Swaps in a minibinder against a Prosthecobacter TPM domain-containing protein

A phenylalanine beside a proline, on a helix of this Prosthecobacter TPM domain-containing protein, offered a nonpolar surface that two binder helices shared. All structures and binding effects here were evaluated by computation, and none was measured.

Target sequence: MRCPACRTLAIETDAACRQCGFSLEVADRTFGIAPALQRPISDTTGVMGSFARRRVESVIAQVERRFPQLTIAAVLIDVPQQAPLVPYAFWIFNRGRLSSAVEKGGENRLVMLLIDTNSDRAIAMVGYGLEPFIQEVHLQSCLQAAQQPLRGRQAGPAIESFVRELDRQLGDLCMLVPKQFGLVHDVQWLDAGAPGEEAVGLAENLY

Starting minibinder, 73 residues: GISLEEALEILREPLKKDLEEIKKEIEEVIKDGKGPKKRLKKIDRKLLNIVKAEHSKQLKKPGKFYQFDNKNQ

This is the structural model for those sequences.
């Protein structure tokens, strides 16, 4: 992994970055006491109305039902102006109490979207248990899907766009995995001429 | 970290029985021919969840840099 503070390669069994000294303990001293956050949404700034919250909760729940091996959390937080975003988000990810006992056994199944309500910037982080499956390129696509709502300061739509793109990325992964195991099928040639099912978007894939 | 392809290759042997079952499910859908696109997508999603669950079983405890504080459990 890379150190959140200095980007030097860090050994994950070390307690601190050997290059710059960053650690979660240093972050505790620098950033203070992490808030106790909730899944699926932690709106510490109160920017989301109840309708937007219920809509986002529903979308998250639908994706988690399709993919029960991951957990999604959105955090709306006022990041201190002097705090660098990546170290701060890493600290929130590890101290915010978003992991549950179900994720015990040395796995973190969390996908966290953190929206800095001060700057309308966002960052996505994934637990190390998801890293082979959800990589930076996938998270970048999810953030790009949220970019327009973020510029408009629309937190609910931003979270929804992020989560729906994550669902699409996981759907693409579902097509890649069988090929690695030699499980040959090509659903497109089997269905050429069934337009009703092919018009189904992420909402149509909700079971 | 390791690549997706490396992770999946490590999982091939532990998943051998599950992969045989998934193969049979795929073959049944293709043989039936009724609405295969939706049914194959569902099978592919089932496989991804099985693969991720097996990956989870084989993960080692996180390093100290990724600490799960007792307060986070």
């Amino acid at each position: 992994m890379r150190c959140p503070a200095c980007r030097t390669l860090a050994i994950e069994t070390d307690a601190a970055c050997r290059q710059c000294g960053f650690s979660l303990e240093v972050a505790d001293r620098t950033f203070g006491i992490a808030p106790a956050l909730q899944r699926p949404i932690s709106d510490t700034t109160g920017v989301m109305g109840s309708f937007a919250r219920r809509r986002v909760e529903s979308v998250i729940a639908q994706v988690e039902r399709r993919f029960p091996q991951l957990t999604i959390a959105a955090v709306l937080i006022d990041v201190p102006q002097q705090a660098p975003l990546v170290p701060y988000a890493f600290w929130i990810f590890n101290r915010g109490r978003l992991s549950s006992a179900v994720e015990k056994g040395g796995e973190n199944r969390l996908v966290m979207l953190l929206i800095d309500t001060n700057s309308d910037r966002a960052i996505a982080m994934v637990g190390y248990g998801l890293e082979p499956f959800i990589q930076e390129v996938h998270l970048q696509s999810c953030l790009q899907a949220a970019q327009q709502p973020l510029r408009g300061r629309q937190a609910g739509p931003a979270i929804e766009s992020f989560v729906r793109e994550l669902d699409r990325q996981l759907g693409d992964l579902c097509m890649l995995v069988p090929k690695q195991f030699g499980l040959v099928h090509d659903v497109q040639w089997l269905d050429a001429g069934a337009p009703g099912e092919e018009a189904v978007g992420l909402a149509e894939n909700l079971y | 970290g390791i690549s997706l392809e490396e992770a999946l290759e490590i999982l091939r042997e532990p998943l051998k029985k599950d992969l045989e079952e998934i193969k049979k499910e795929i073959e049944e859908v293709i043989k039936d021919g009724k609405g295969p696109k939706k049914r194959l997508k569902k099978i592919d999603r089932k496989l991804l969840n099985i693969v991720k669950a097996e990956h989870s079983k084989q993960l080692k405890k996180p390093g100290k840099f990724y600490q799960f504080d007792n307060k986070n459990q």

That phenylalanine, target F133, met the binder's first and third helices. The second helix lay against target F181 and L183, and a tail loop reached the target's N-terminal region. Each mutant was made from the parent, the best design so far, and compared with it. Swap positions always refer to the binder.

Mutant 1, H to F at position 55, was predicted to weaken binding greatly. In the parent, this third-helix histidine lay against target G129, P132 and F133 and hydrogen-bonded to the G129 backbone. Phenylalanine cannot make that bond, which may have mattered in this parent, but the mutant gave no reliable structure to check.

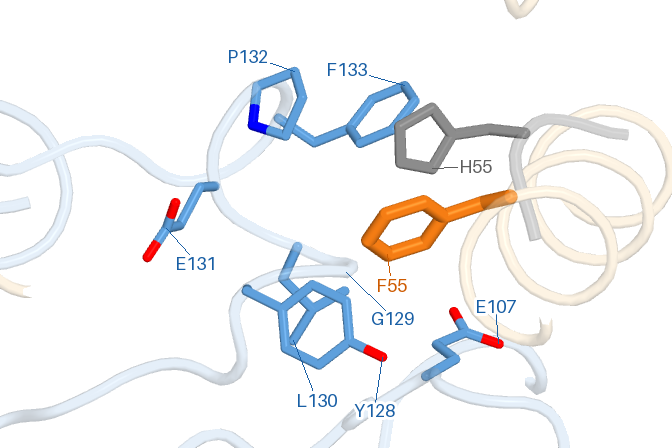
H to F at position 55, overlaid on the parent's pose, with the old side chain gray, the new one orange and target residues, including G129, P132 and F133, blue. The close-ups each come from a single predicted structure, whose polar contacts are dashed; only those that persist from model to model count as bonds in the text.

Mutant 2, P to A at position 36, was predicted to be harmless but no help, and was not kept. Either residue, early in the third helix, touched target L190. The binder shifted and its K64 lost a backbone hydrogen bond to target E12, at no evident cost.

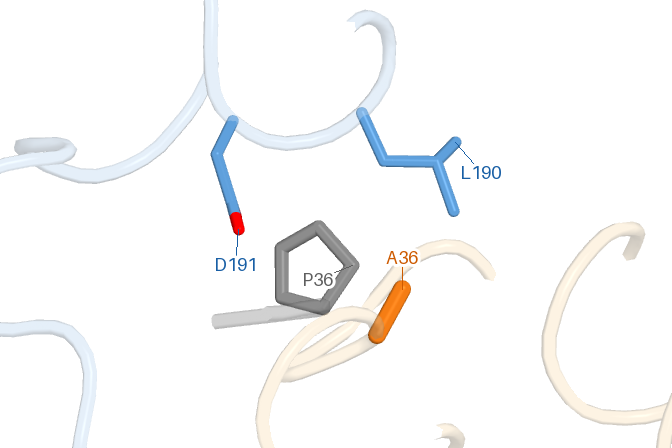
P to A at position 36, beside target L190 and D191.

Mutant 3 combined E to K at position 5, A to L at 53 and F to Y at 65, for a large predicted loss. Binder E5 had touched target Q180, and A53 target Q69. The tail's F65 had nestled among target M1, P4, F22, F90 and others, where an added hydroxyl might fit poorly. No dependable pose emerged to test that idea.

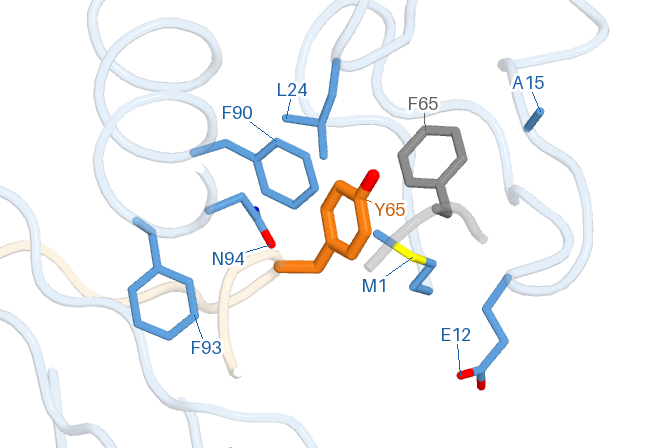
F to Y at position 65, overlaid on the parent's pose near target M1, E12 and F90.

Mutant 4 carried A to G at position 7, K to R at 37 and P to V at 62, and was predicted to be very harmful. The old residues had met target P132, E198 and Y128, respectively, among others. Adding a helix glycine and removing a loop proline could both loosen the binder, though its new placement was uncertain.

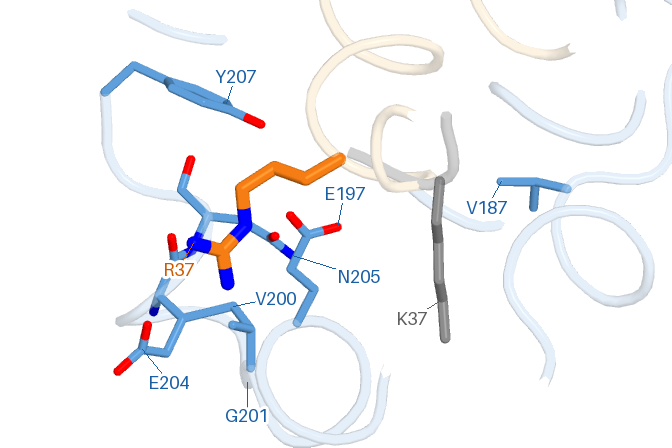
K to R at position 37, overlaid on the parent's pose near target V187, E197 and E204.

With R to Q at position 45, V to L at 51 and P to S at 62, mutant 5 was predicted to bind far more weakly. On the third helix, R45 had rested against target R66, F67, C174 and Y207, and V51 against target F133. Leucine might crowd that ring, but no trustworthy structure showed it.

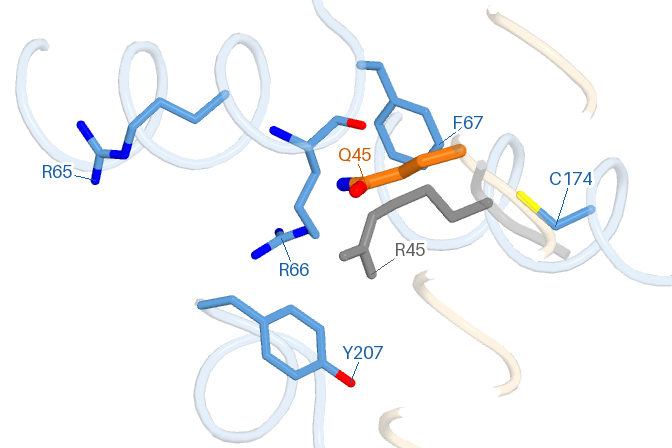
R to Q at position 45, overlaid on the parent's pose near target R66, F67 and C174.

Mutant 6, P to V at position 36, A to E at 53 and P to N at 62, was predicted to weaken binding. Binder E53 gained a salt bridge to target R109, but V36 only grazed target L190, and N62 gave up the proline's contacts with target G106 and Y128. The shifted binder also lost its hydrogen bond to the backbone of target R66. The new charge pair apparently could not compensate.

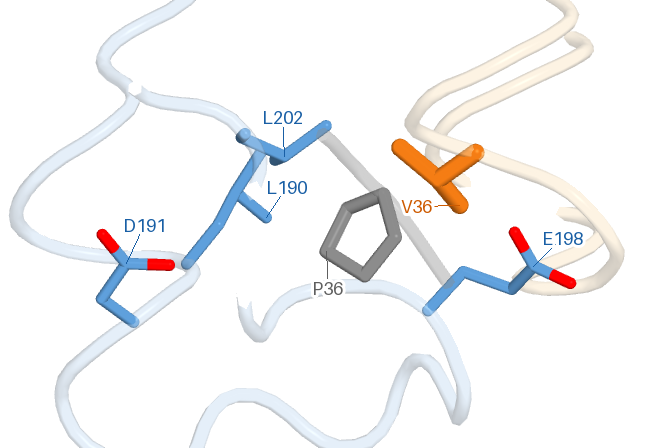
P to V at position 36, with target L190, D191 and E198.

Mutant 7 made the swaps E to N at position 5, I to M at 30 and R to S at 45, and the predicted loss was large. Binder I30, on the second helix, had only brushed target H185. Serine is probably too short to replace arginine against target F67 and C174, but the new contacts were unresolved and no swap was isolated.

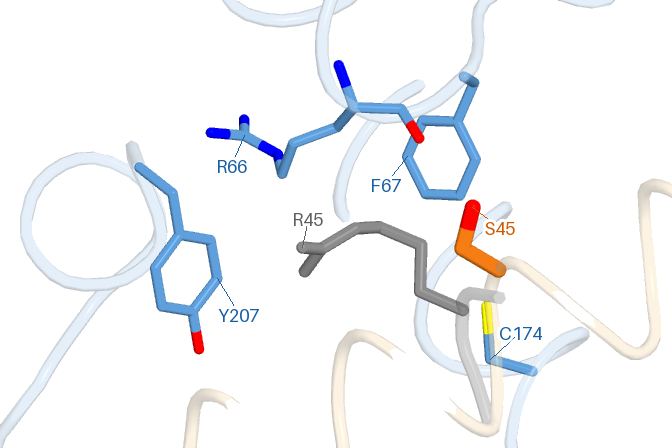
R to S at position 45, overlaid on the parent's pose near target R66, F67 and Y207.

Mutant 8, L to V at position 8, R to D at 45 and F to L at 65, was predicted to be harmful. The shorter V8, on the first helix, no longer reached target V177. Binder D45 formed a salt bridge with target R66 but lost the arginine's other partners, while L65 left target P4 and F22 to lie against F90, F93 and N94. Lost nonpolar packing may again have outweighed a new charge pair.

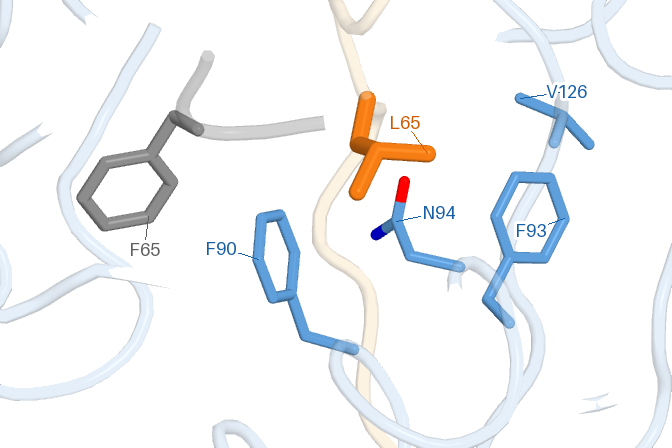
F to L at position 65, with the parent overlaid on the new pose near target F90, F93 and N94.

In mutant 9, E to Q at position 9, R to L at 12 and F to I at 68 were together predicted to weaken binding sharply. Binder R12 had hydrogen-bonded to the backbone of target Q180, which a leucine side chain cannot do. The tail's F68 had touched target S99, E107 and N108. Either change could have contributed, and the complex could not be modelled reliably.

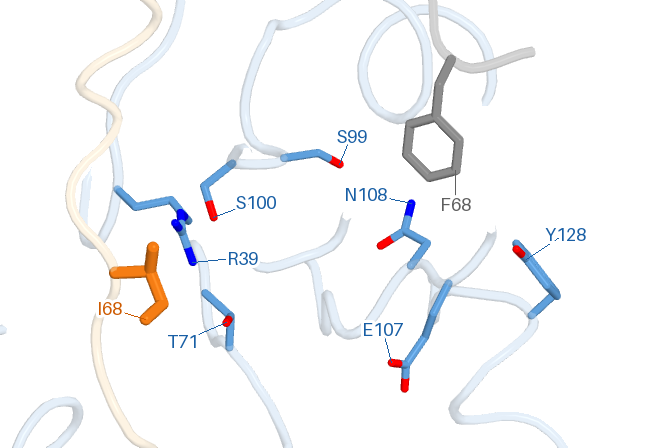
F to I at position 68, overlaid on the parent's pose near target S99, E107 and N108.

Mutant 10, R to K at position 45, F to I at 65 and F to E at 68, brought a large predicted loss and no credible pose. Lysine preserved the charge at 45, but the tail lost both phenylalanines. Branched isoleucine may be a poor substitute for a flat ring against target P4 and F90.

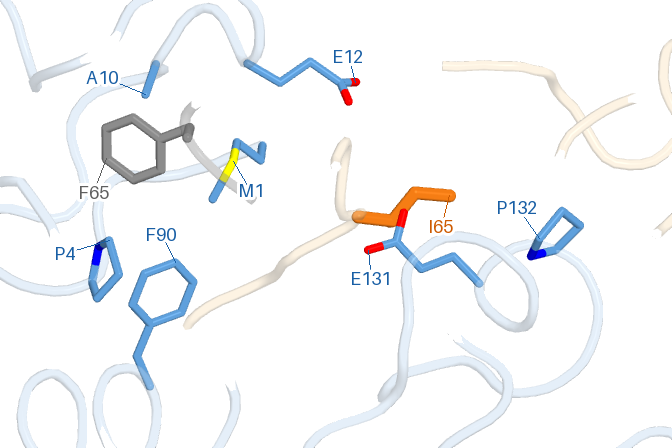
F to I at position 65, overlaid on the parent's pose near target M1, P4 and F90.

Mutant 11, S to Q at position 3, left predicted binding about the same, so the parent stayed. Both side chains, near the binder's N-terminus, merely skimmed target Q135. The backbone bond from binder K64 to target E12 again disappeared without a clear penalty.

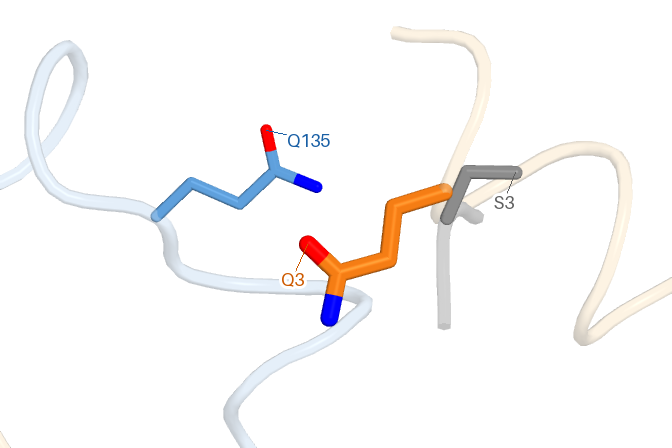
S to Q at position 3, beside target Q135.

Mutant 12, D to F at position 44, was predicted to strengthen binding. The third-helix aspartate had touched target C174 and P178 and hydrogen-bonded to target H185. Phenylalanine gave up that bond, kept the packing and extended it to target M175, V184, V187 and L190 as the binder shifted. This nonpolar patch probably suited a ring better than a carboxylate, which is costly to remove from water. The mutant became the parent.

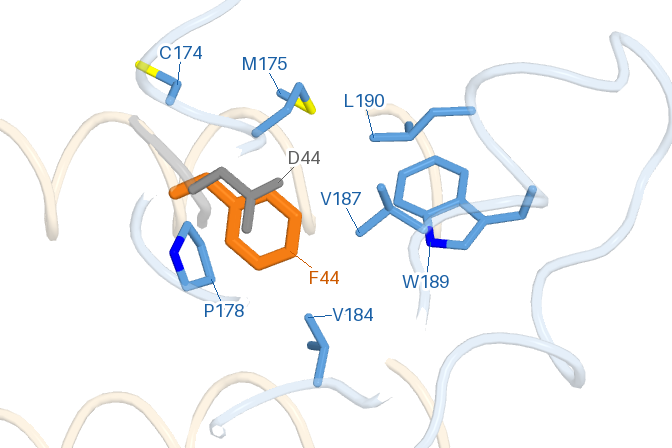
D to F at position 44, among target C174, M175, P178, V184 and L190.

Mutant 13 added R to E at position 45, K to F at 61 and F to E at 65, and was predicted to be very harmful. Binder K61 had hardly met the target. The other swaps reversed a charge beside target R66 and F67 and replaced a ring among target P4, F22 and F90 with an acid. Burying that acid is a plausible cost, though the pose was uncertain.

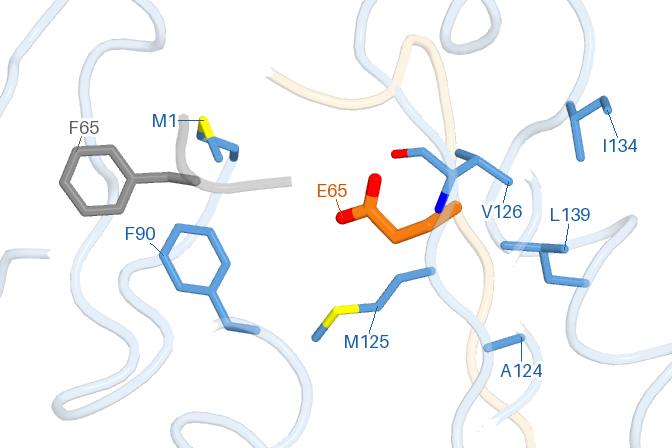
F to E at position 65, overlaid on the parent's pose near target M1, F90 and V126.

For mutant 14, K to G at position 16, L to F at 19 and F to A at 68, predicted binding fell steeply. On the second helix, K16 and L19 had touched target Y207, and L19 also target F181. In this parent, F68 lay against target V126, Q135 and L139. A less stable helix or lost tail packing could explain it, but no reliable structure distinguished them.

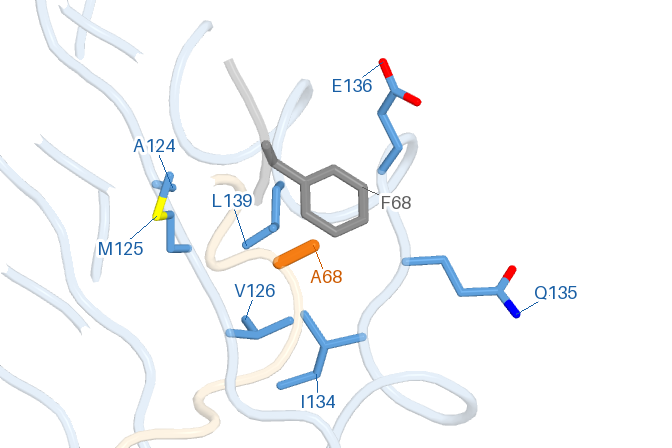
F to A at position 68, overlaid on the parent's pose near target V126, Q135 and L139.

Mutant 15, D to A at position 18, F to D at 44 and E to K at 54, was predicted to weaken binding greatly and gave no dependable pose. Binder D18 and E54 had lacked steady target contacts, so removing the ring from target M175, P178 and V184 was the likeliest cause, although indirect effects of the other swaps remained possible.

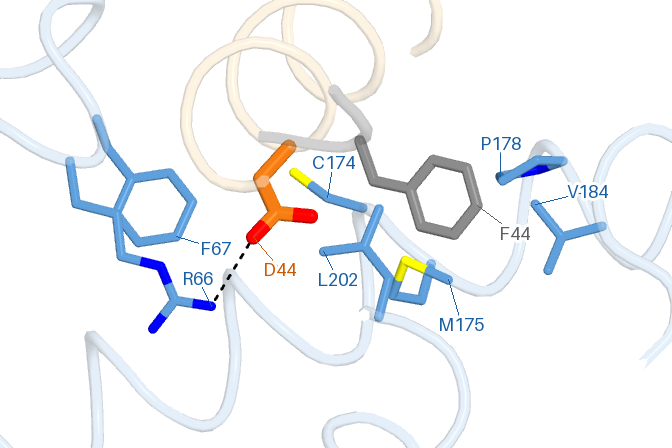
F to D at position 44, with target C174, M175, P178 and V184.

Mutant 16 combined K to L at position 52, A to K at 53 and H to F at 55, for a predicted gain, and became the parent. Binder L52 kept target Q69 and F133 and traded L130 for L70, K53 settled against target Q69, and N49 gained a hydrogen bond to that residue's backbone. Binder F55 covered target G129, P132 and F133, as histidine had. The same swap had been very harmful in the prediction for mutant 1, but here the parent's histidine already lacked its bond to target G129, and neighboring L52 may have favored a nonpolar ring. No single swap could be credited.

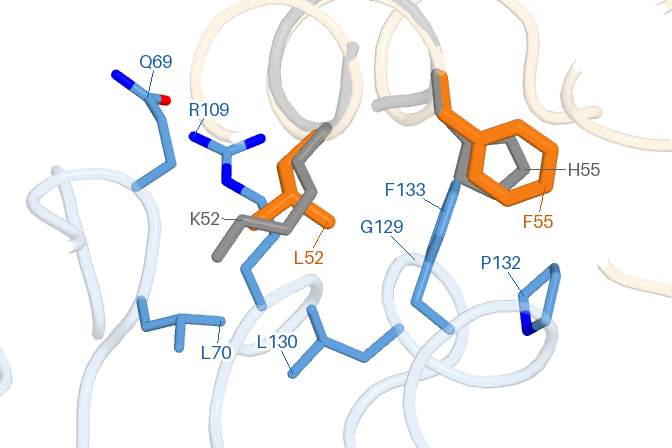
K to L at position 52 and H to F at 55, with target Q69, L70, P132 and F133.

Mutant 17, I to L at position 2, K to V at 60 and Q to H at 67, was predicted to be neutral and was not kept. All lay in binder loops. Position 2 loosened against target P132, position 67 let go of target N94, and position 60 had no steady partner either way, suggesting these sites were peripheral.

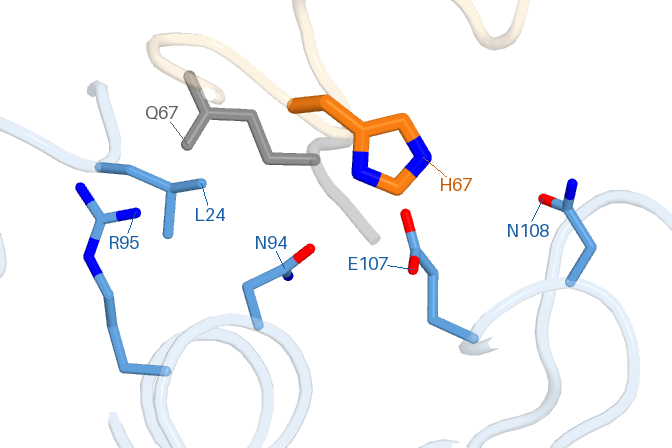
Q to H at position 67, near target L24, N94 and R95.

The best design was mutant 16, carrying D to F at position 44, K to L at 52, A to K at 53 and H to F at 55. It was predicted to bind far more strongly than the start, with a confidently modelled interface.

Final sequence: GISLEEALEILREPLKKDLEEIKKEIEEVIKDGKGPKKRLKKIFRKLLNIVLKEFSKQLKKPGKFYQFDNKNQ

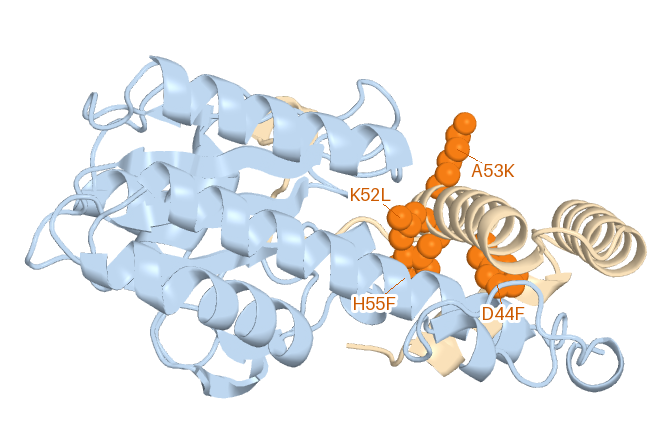
The final complex, with the target pale blue, the binder pale orange and side chains that differ from the start as orange spheres.

The predictions favored a nonpolar face on the binder's third helix. The clearest evidence was for phenylalanine at 44, against target M175, P178 and V184. Binder L47 and L48 continued that face, and V51, L52 and F55 gathered around target F133, with F55 favored only in the design that also held F44, L52 and K53. On the other helices, binder L4, L8, L19, I22 and I26 covered target F133, F181 and L183, while R12 and the third helix's N49 supplied hydrogen bonds to the target backbone.

The predictions also favored keeping arginine at 45, proline at 62 and phenylalanine at 65 and 68, although these were only ever changed alongside other swaps. They argued against returning an acid to position 44, stripping rings from the tail, or trading nonpolar packing for a salt bridge.